Recognition of a Bacterial Lyase-Family Enzyme by a Nanobody

A site that mixes aromatic and aliphatic side chains with acidic ones poses a double problem: a partner must cover the nonpolar surface while leaving the polar groups paired or in water. Here the site belongs to a bacterial enzyme of the catechol 2,3-dioxygenase-like lactoylglutathione lyase family, and the binder is a nanobody (VHH) of 118 residues. None of these binders has been made or assayed; all structures and binding effects are predictions.

Target sequence: MQIQFIAGYGPIGPDPAATRRFWGDVIGLELDEIAPDYFHARDLDGAKVFGLWPLSQAAEATFGTAEWPADLPVPQSWIEFELESPEAVAAGAAELAEKGQRILVGPKVEPWGQSTARLLSPEGILVGLSYLPSFHES

Starting nanobody: EVQLVESGGGLVQPGGSLRLSCAASGFTFSNFDMSWVRQAPGKGLEWIGRIWYTGSTNYNPSLQSLVTISRDNSKNTLYLQMNSLRAEDTATYYCARLEGPLFLKIYWGQGTTVTVSS

Residues are numbered sequentially along each chain, not by an antibody scheme. Every substitution is made in the nanobody, and each round is compared with the parent sequence, the best design up to that point.

Round 1. L102I alters a CDR3 leucine that rests against target Trp53 and Trp78 while its backbone hydrogen-bonds to target Tyr38 and His40. If we introduce it, we see looser predicted binding, and the parent sequence stays. No reliable bound arrangement emerges. Isoleucine branches closer to the backbone, which may spoil a fit that depends on leucine's shape.

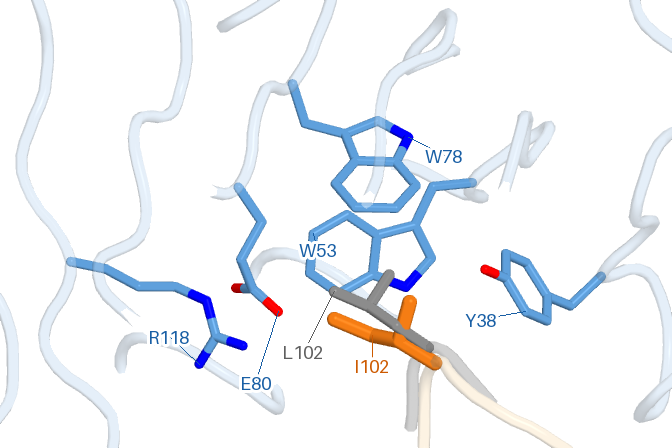
L102I, with the old side chain in gray, the new in orange, and target Tyr38, Trp53, Trp78, Glu80 and Arg118 in blue. Dashes in these pictures mark polar contacts in a single prediction; the description keeps to bonds found in a majority of the models.

Round 2. L102F/F103Y changes the same leucine and its neighbor Phe103, which lies against target Ile34, Ala35 and Tyr38. The pair is a predicted regression from the parent sequence and is dropped. The variant cannot be placed with confidence. A ring may be too bulky at position 102, although either substitution could be responsible.

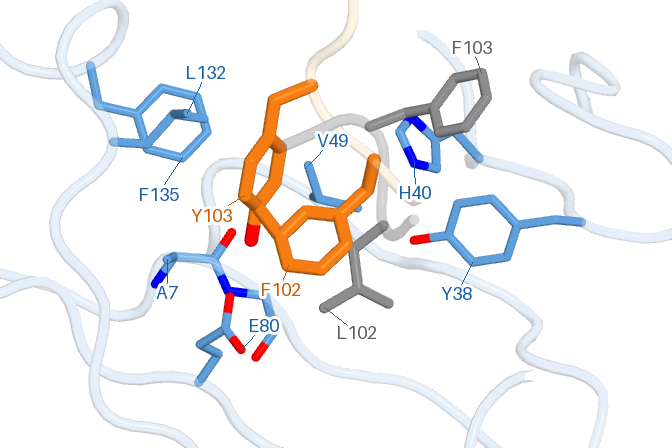
L102F/F103Y among target residues including Tyr38, His40, Val49 and Glu80.

Round 3. F32M replaces a CDR1 phenylalanine that leans on target Trp112. With it, the binder is predicted to grip better, and F32M joins the parent sequence. Met32 meets the same tryptophan, so the contacts alone do not explain the gain; a flexible thioether chain may adapt to the indole more easily than a rigid ring.

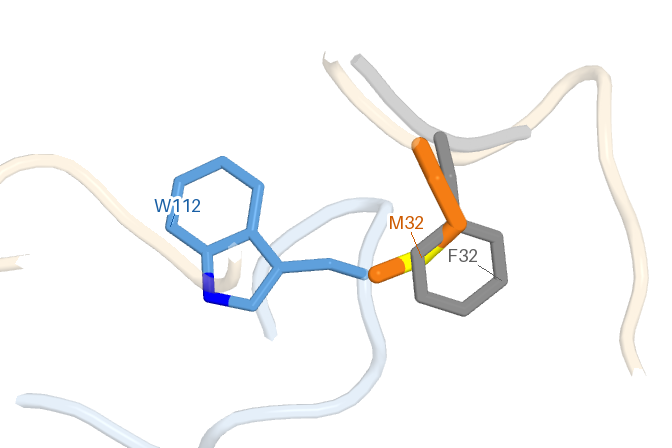
F32M beside target Trp112.

Round 4. R50F replaces a CDR2 arginine that only grazes target Pro36. The consequence is that modelled binding worsens, and arginine is retained. Phe50 settles against target Ala35 and Pro36, but the binder's framework Trp47 loses its contact with that alanine. The two aromatic side chains may compete for one small patch.

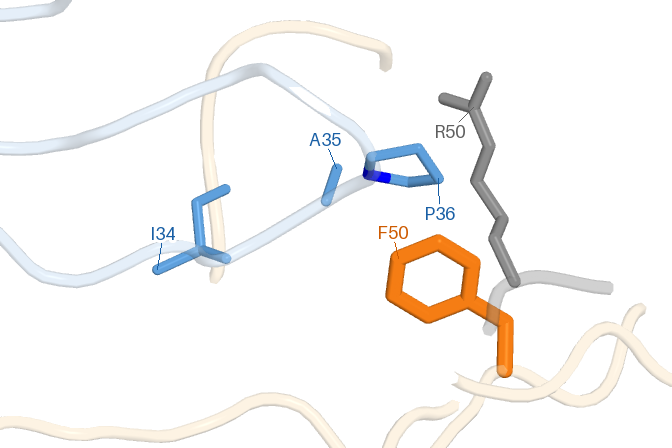
R50F with target Ile34, Ala35 and Pro36.

Round 5. F103Y adds a hydroxyl to Phe103, which in the current parent's model merely brushes target Val49. Predicted affinity is about level, and the substitution is not adopted. Tyr103 contacts target Ala7, Val49, Glu80, Leu132 and Phe135, and hydrogen-bonds to the glutamate. The cost of stripping water from hydroxyl and carboxylate may offset these additions.

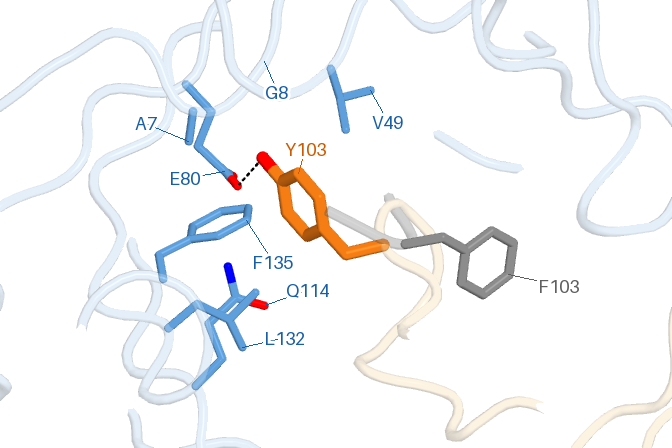
F103Y among target residues including Ala7, Val49, Glu80, Leu132 and Phe135.

Round 6. P101E/F103G replaces CDR3 Pro101, which sits against target Trp112, and removes the ring that skims target Val49. If we make both changes, we see far looser predicted binding, so the parent sequence stands. No dependable complex is found. Losing proline and adding glycine could each slacken the loop, but their effects are not separated.

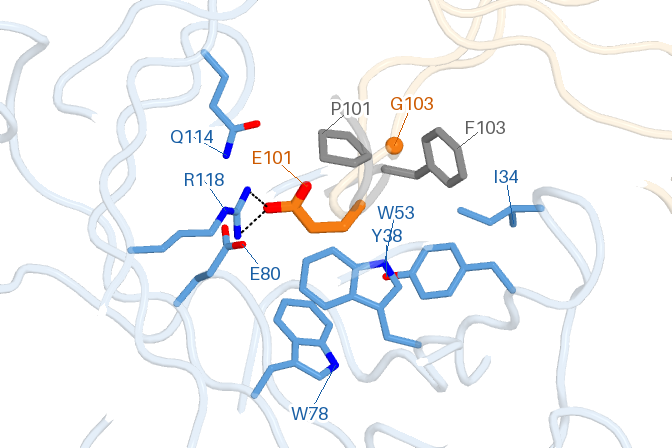
P101E/F103G with target residues including Tyr38, Trp53, Trp78 and Glu80.

Round 7. N58D/L104A changes CDR2 Asn58, in slight contact with target Pro36, and CDR3 Leu104, which has no consistent target partner in this parent. With the pair, the modelled grip is better, and both are carried forward. Asp58 still only grazes target Pro36, Ala104 lightly touches target Ile34 and His40, and binder Tyr107 loses a hydrogen bond to target Glu137. Binder Phe103 now nestles against target Ala7, Val49, Leu132 and Phe135. A smaller neighbor may let that ring settle, though neither substitution can be credited alone.

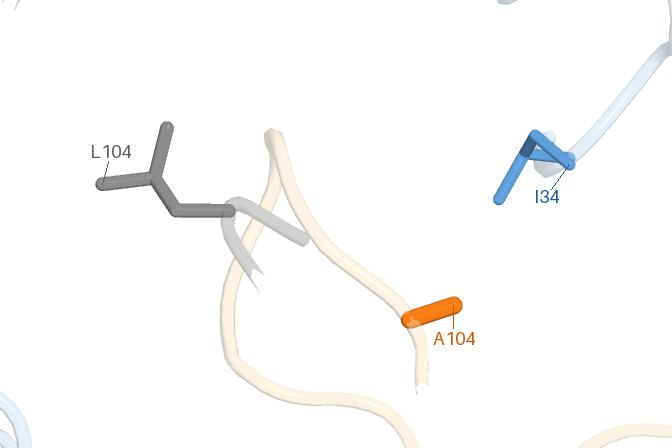
L104A beside target Ile34, with the old binder superimposed on the new pose.

Round 8. P101D puts a carboxylate in place of the proline against target Trp112. The result is that computed binding worsens greatly, and proline stays. No convincing bound geometry remains. Proline probably both shapes the loop and offers the indole a nonpolar face, roles that aspartate fills poorly.

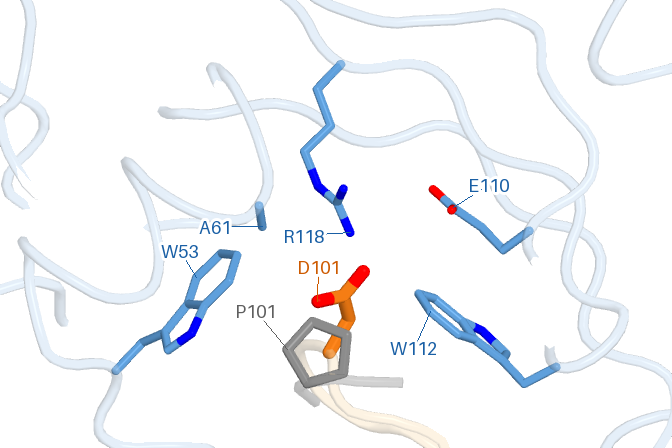
P101D overlaid on the earlier design's pose, near target residues including Trp53, Glu110 and Trp112.

Round 9. L102I is applied to the current parent, where Leu102 lies among target Tyr38, Trp53 and Trp78, with backbone hydrogen bonds to target Tyr38 and His40. Predicted affinity falls steeply, and leucine is kept. Ile102 preserves all these contacts, so they do not account for the loss. Its branching may impose a subtler strain.

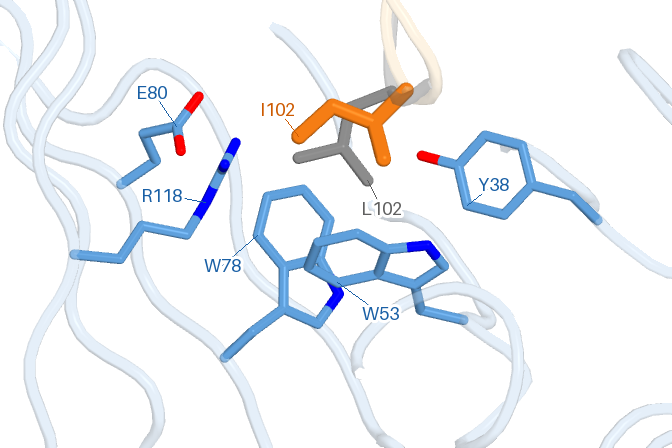
L102I with target Tyr38, Trp53, Trp78, Glu80 and Arg118.

Round 10. M32F/L102F puts phenylalanine in place of both the methionine on target Trp112 and the leucine among target Tyr38, Trp53 and Trp78. If we introduce the pair, expected binding is much looser, and neither is kept. The binder's placement becomes uncertain. Undoing round 3 plausibly adds to a poor fit at position 102.

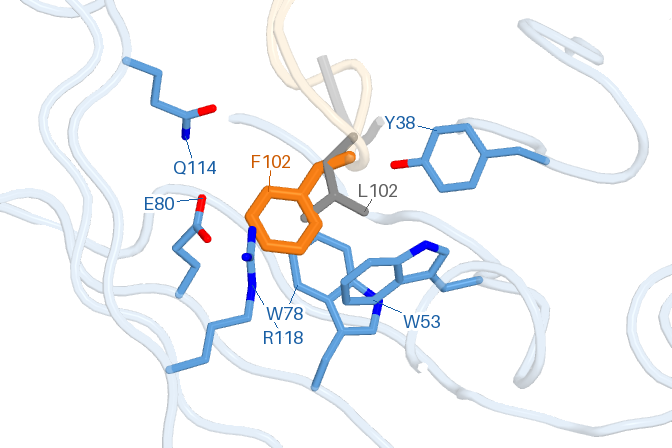
L102F with target residues including Tyr38, Trp53 and Trp78.

Round 11. R97H/F103R changes CDR3 Arg97, salt-bridged to target Glu137, and Phe103, seated on target Ala7, Val49, Leu132 and Phe135. This registers as a large predicted regression, leaving the parent sequence in place. The modelled complex is unreliable. Histidine, shorter and mostly neutral, would struggle to keep the salt bridge, while arginine brings charge to a nonpolar patch; either could explain the loss.

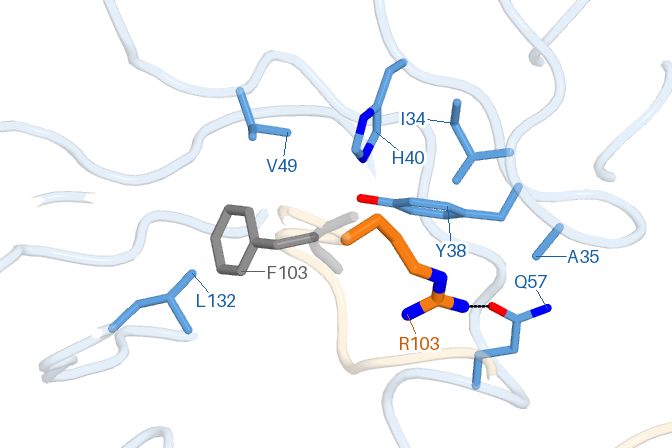
F103R with target residues including Ile34, Tyr38, His40, Val49 and Leu132.

Round 12. G100D/P101M alters CDR3 Gly100, which just reaches target Trp112, and the proline resting on that ring. With these substitutions the binder is predicted to grip far worse, and both are discarded. No trustworthy pose results. The turn may need glycine's backbone freedom, proline's constraint, or both.

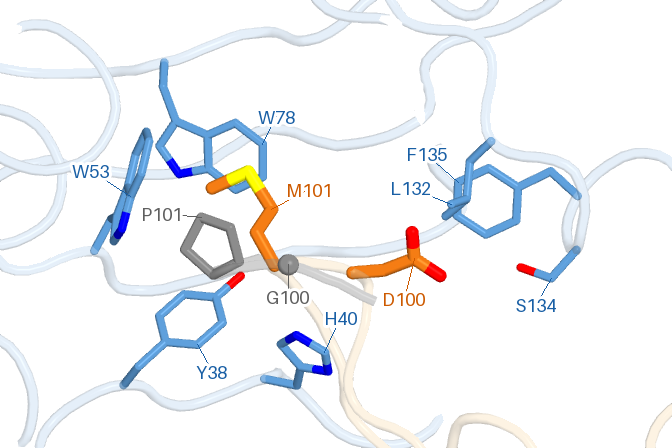
G100D/P101M overlaid on the earlier design's pose, with target residues including Trp53, Trp78, Leu132 and Ser134.

Round 13. G100I/P101F gives hydrophobic side chains to the same two positions beside target Trp112. The effect is that predicted binding worsens sharply, and the parent sequence is unchanged. Again the bound arrangement is unresolved. Since nonpolar replacements also fare badly, loop shape or available space probably matters, beyond any penalty for charge.

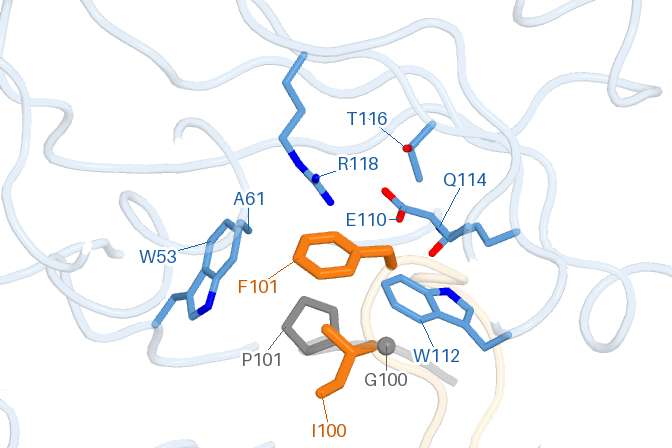
G100I/P101F overlaid on the earlier design's pose, with target residues including Trp53, Glu110 and Trp112.

Round 14. P101E/L102F replaces the proline on target Trp112 and the leucine against target Tyr38, Trp53 and Trp78. Computed affinity is far lower, and the pair is set aside. There is no credible complex to inspect. The loss is consistent with the acidic substitution in round 8, though phenylalanine may contribute.

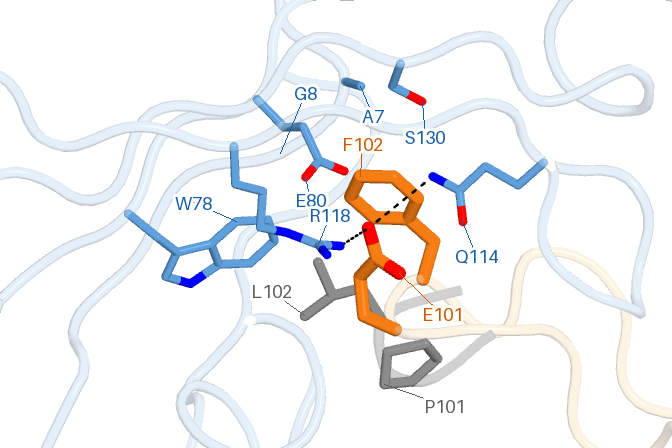
P101E/L102F with target residues including Trp78, Glu80, Gln114 and Arg118.

Round 15. F103Y/A104L modifies the ring on target Ala7, Val49, Leu132 and Phe135, and enlarges the alanine that brushes target Ile34 and His40. If we introduce both, we see looser modelled binding, and the parent sequence remains. Leu104 takes over much of the ring's seat, contacting target Ala7, Val49, Trp78, Glu80 and Phe135, while Tyr103 moves to target Ile34, Ala35 and Tyr38, recalling the starting arrangement. Binder Tyr53, Lys105 and Ile106 gain contacts with target Pro111, Ser134 and Ile34, respectively. However, binder Leu45 loses its backbone hydrogen bond to target Glu33, and binder Arg97 its salt bridge to target Glu137. The shift appears to cost more than the new packing returns.

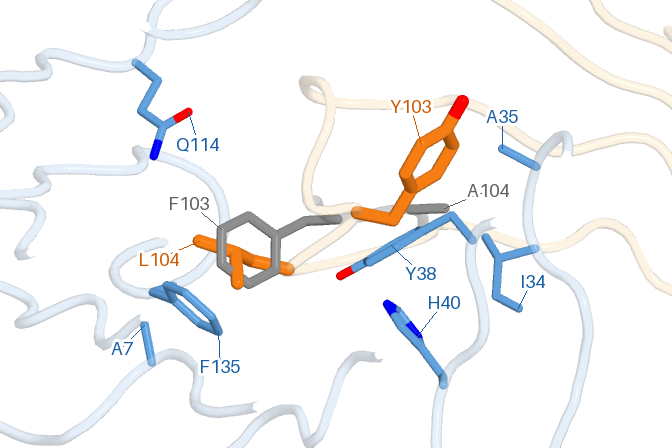
F103Y/A104L with target residues including Ala7, Ile34, Ala35, Tyr38 and Phe135.

Round 16. E99L/L102F changes the leucine in the target's aromatic cluster together with CDR3 Glu99, which touches target Leu132 and hydrogen-bonds to target Ser134 and, through its backbone, target Trp112. The variant marks a large predicted regression and is not retained. Its position on the target is doubtful. Leucine cannot form glutamate's side-chain hydrogen bond, but L102F could also explain the result.

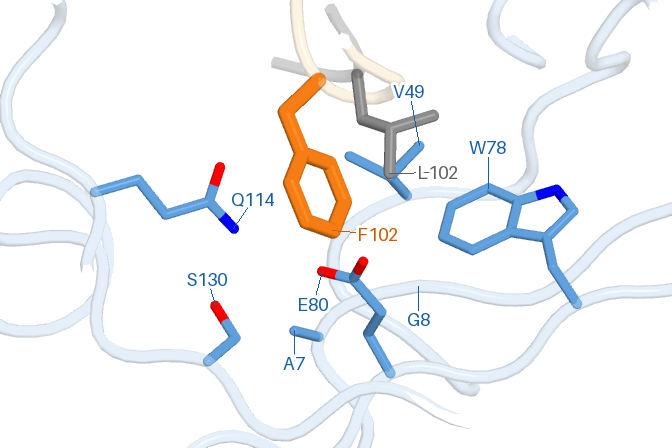
L102F with target residues including Ala7, Val49, Trp78 and Glu80.

The best design overall is F32M/N58D/L104A. It is predicted to bind far better than the starting nanobody, and its interface is modelled with moderate confidence.

Final sequence: EVQLVESGGGLVQPGGSLRLSCAASGFTFSNMDMSWVRQAPGKGLEWIGRIWYTGSTDYNPSLQSLVTISRDNSKNTLYLQMNSLRAEDTATYYCARLEGPLFAKIYWGQGTTVTVSS

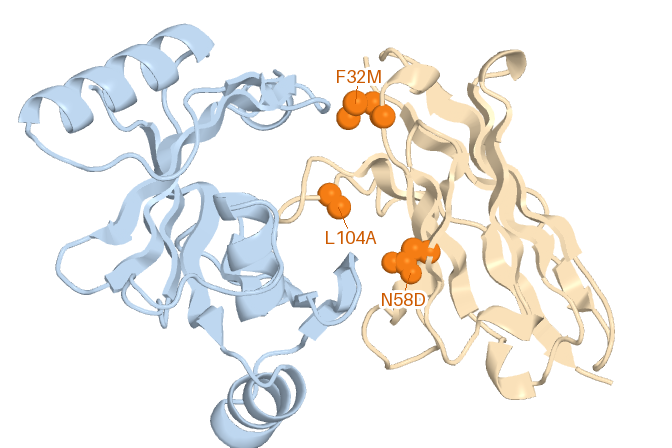
The whole final complex, with the target in pale blue, the binder in pale orange and the F32M/N58D/L104A side chains as orange spheres.

For this target, the predictions favor an interface carried by a closely fitting CDR3. Binder Gly100 and Pro101 lie beside target Trp112. Binder Leu102 fits among target Tyr38, Trp53 and Trp78, with its backbone bonded to target Tyr38 and His40. Binder Phe103 covers target Ala7, Val49, Leu132 and Phe135; tyrosine at that position is at best neutral. Polar support comes from binder Arg97 and Glu99, paired with target Glu137 and Ser134, although neither is varied alone.

Elsewhere in the binder, the models prefer methionine to phenylalanine at position 32, and favor a small Ala104 together with Asp58. Framework Leu45 and Trp47, never varied, hold the target's stretch from Asp32 to Pro36. The predictions argue against phenylalanine at binder position 50, an acid at 101 and isoleucine at 102. On evidence from paired substitutions only, they also discourage replacing Gly100, placing phenylalanine at 102, or putting glycine or arginine at 103. At this site, they favor side chains of matching shape over added bulk.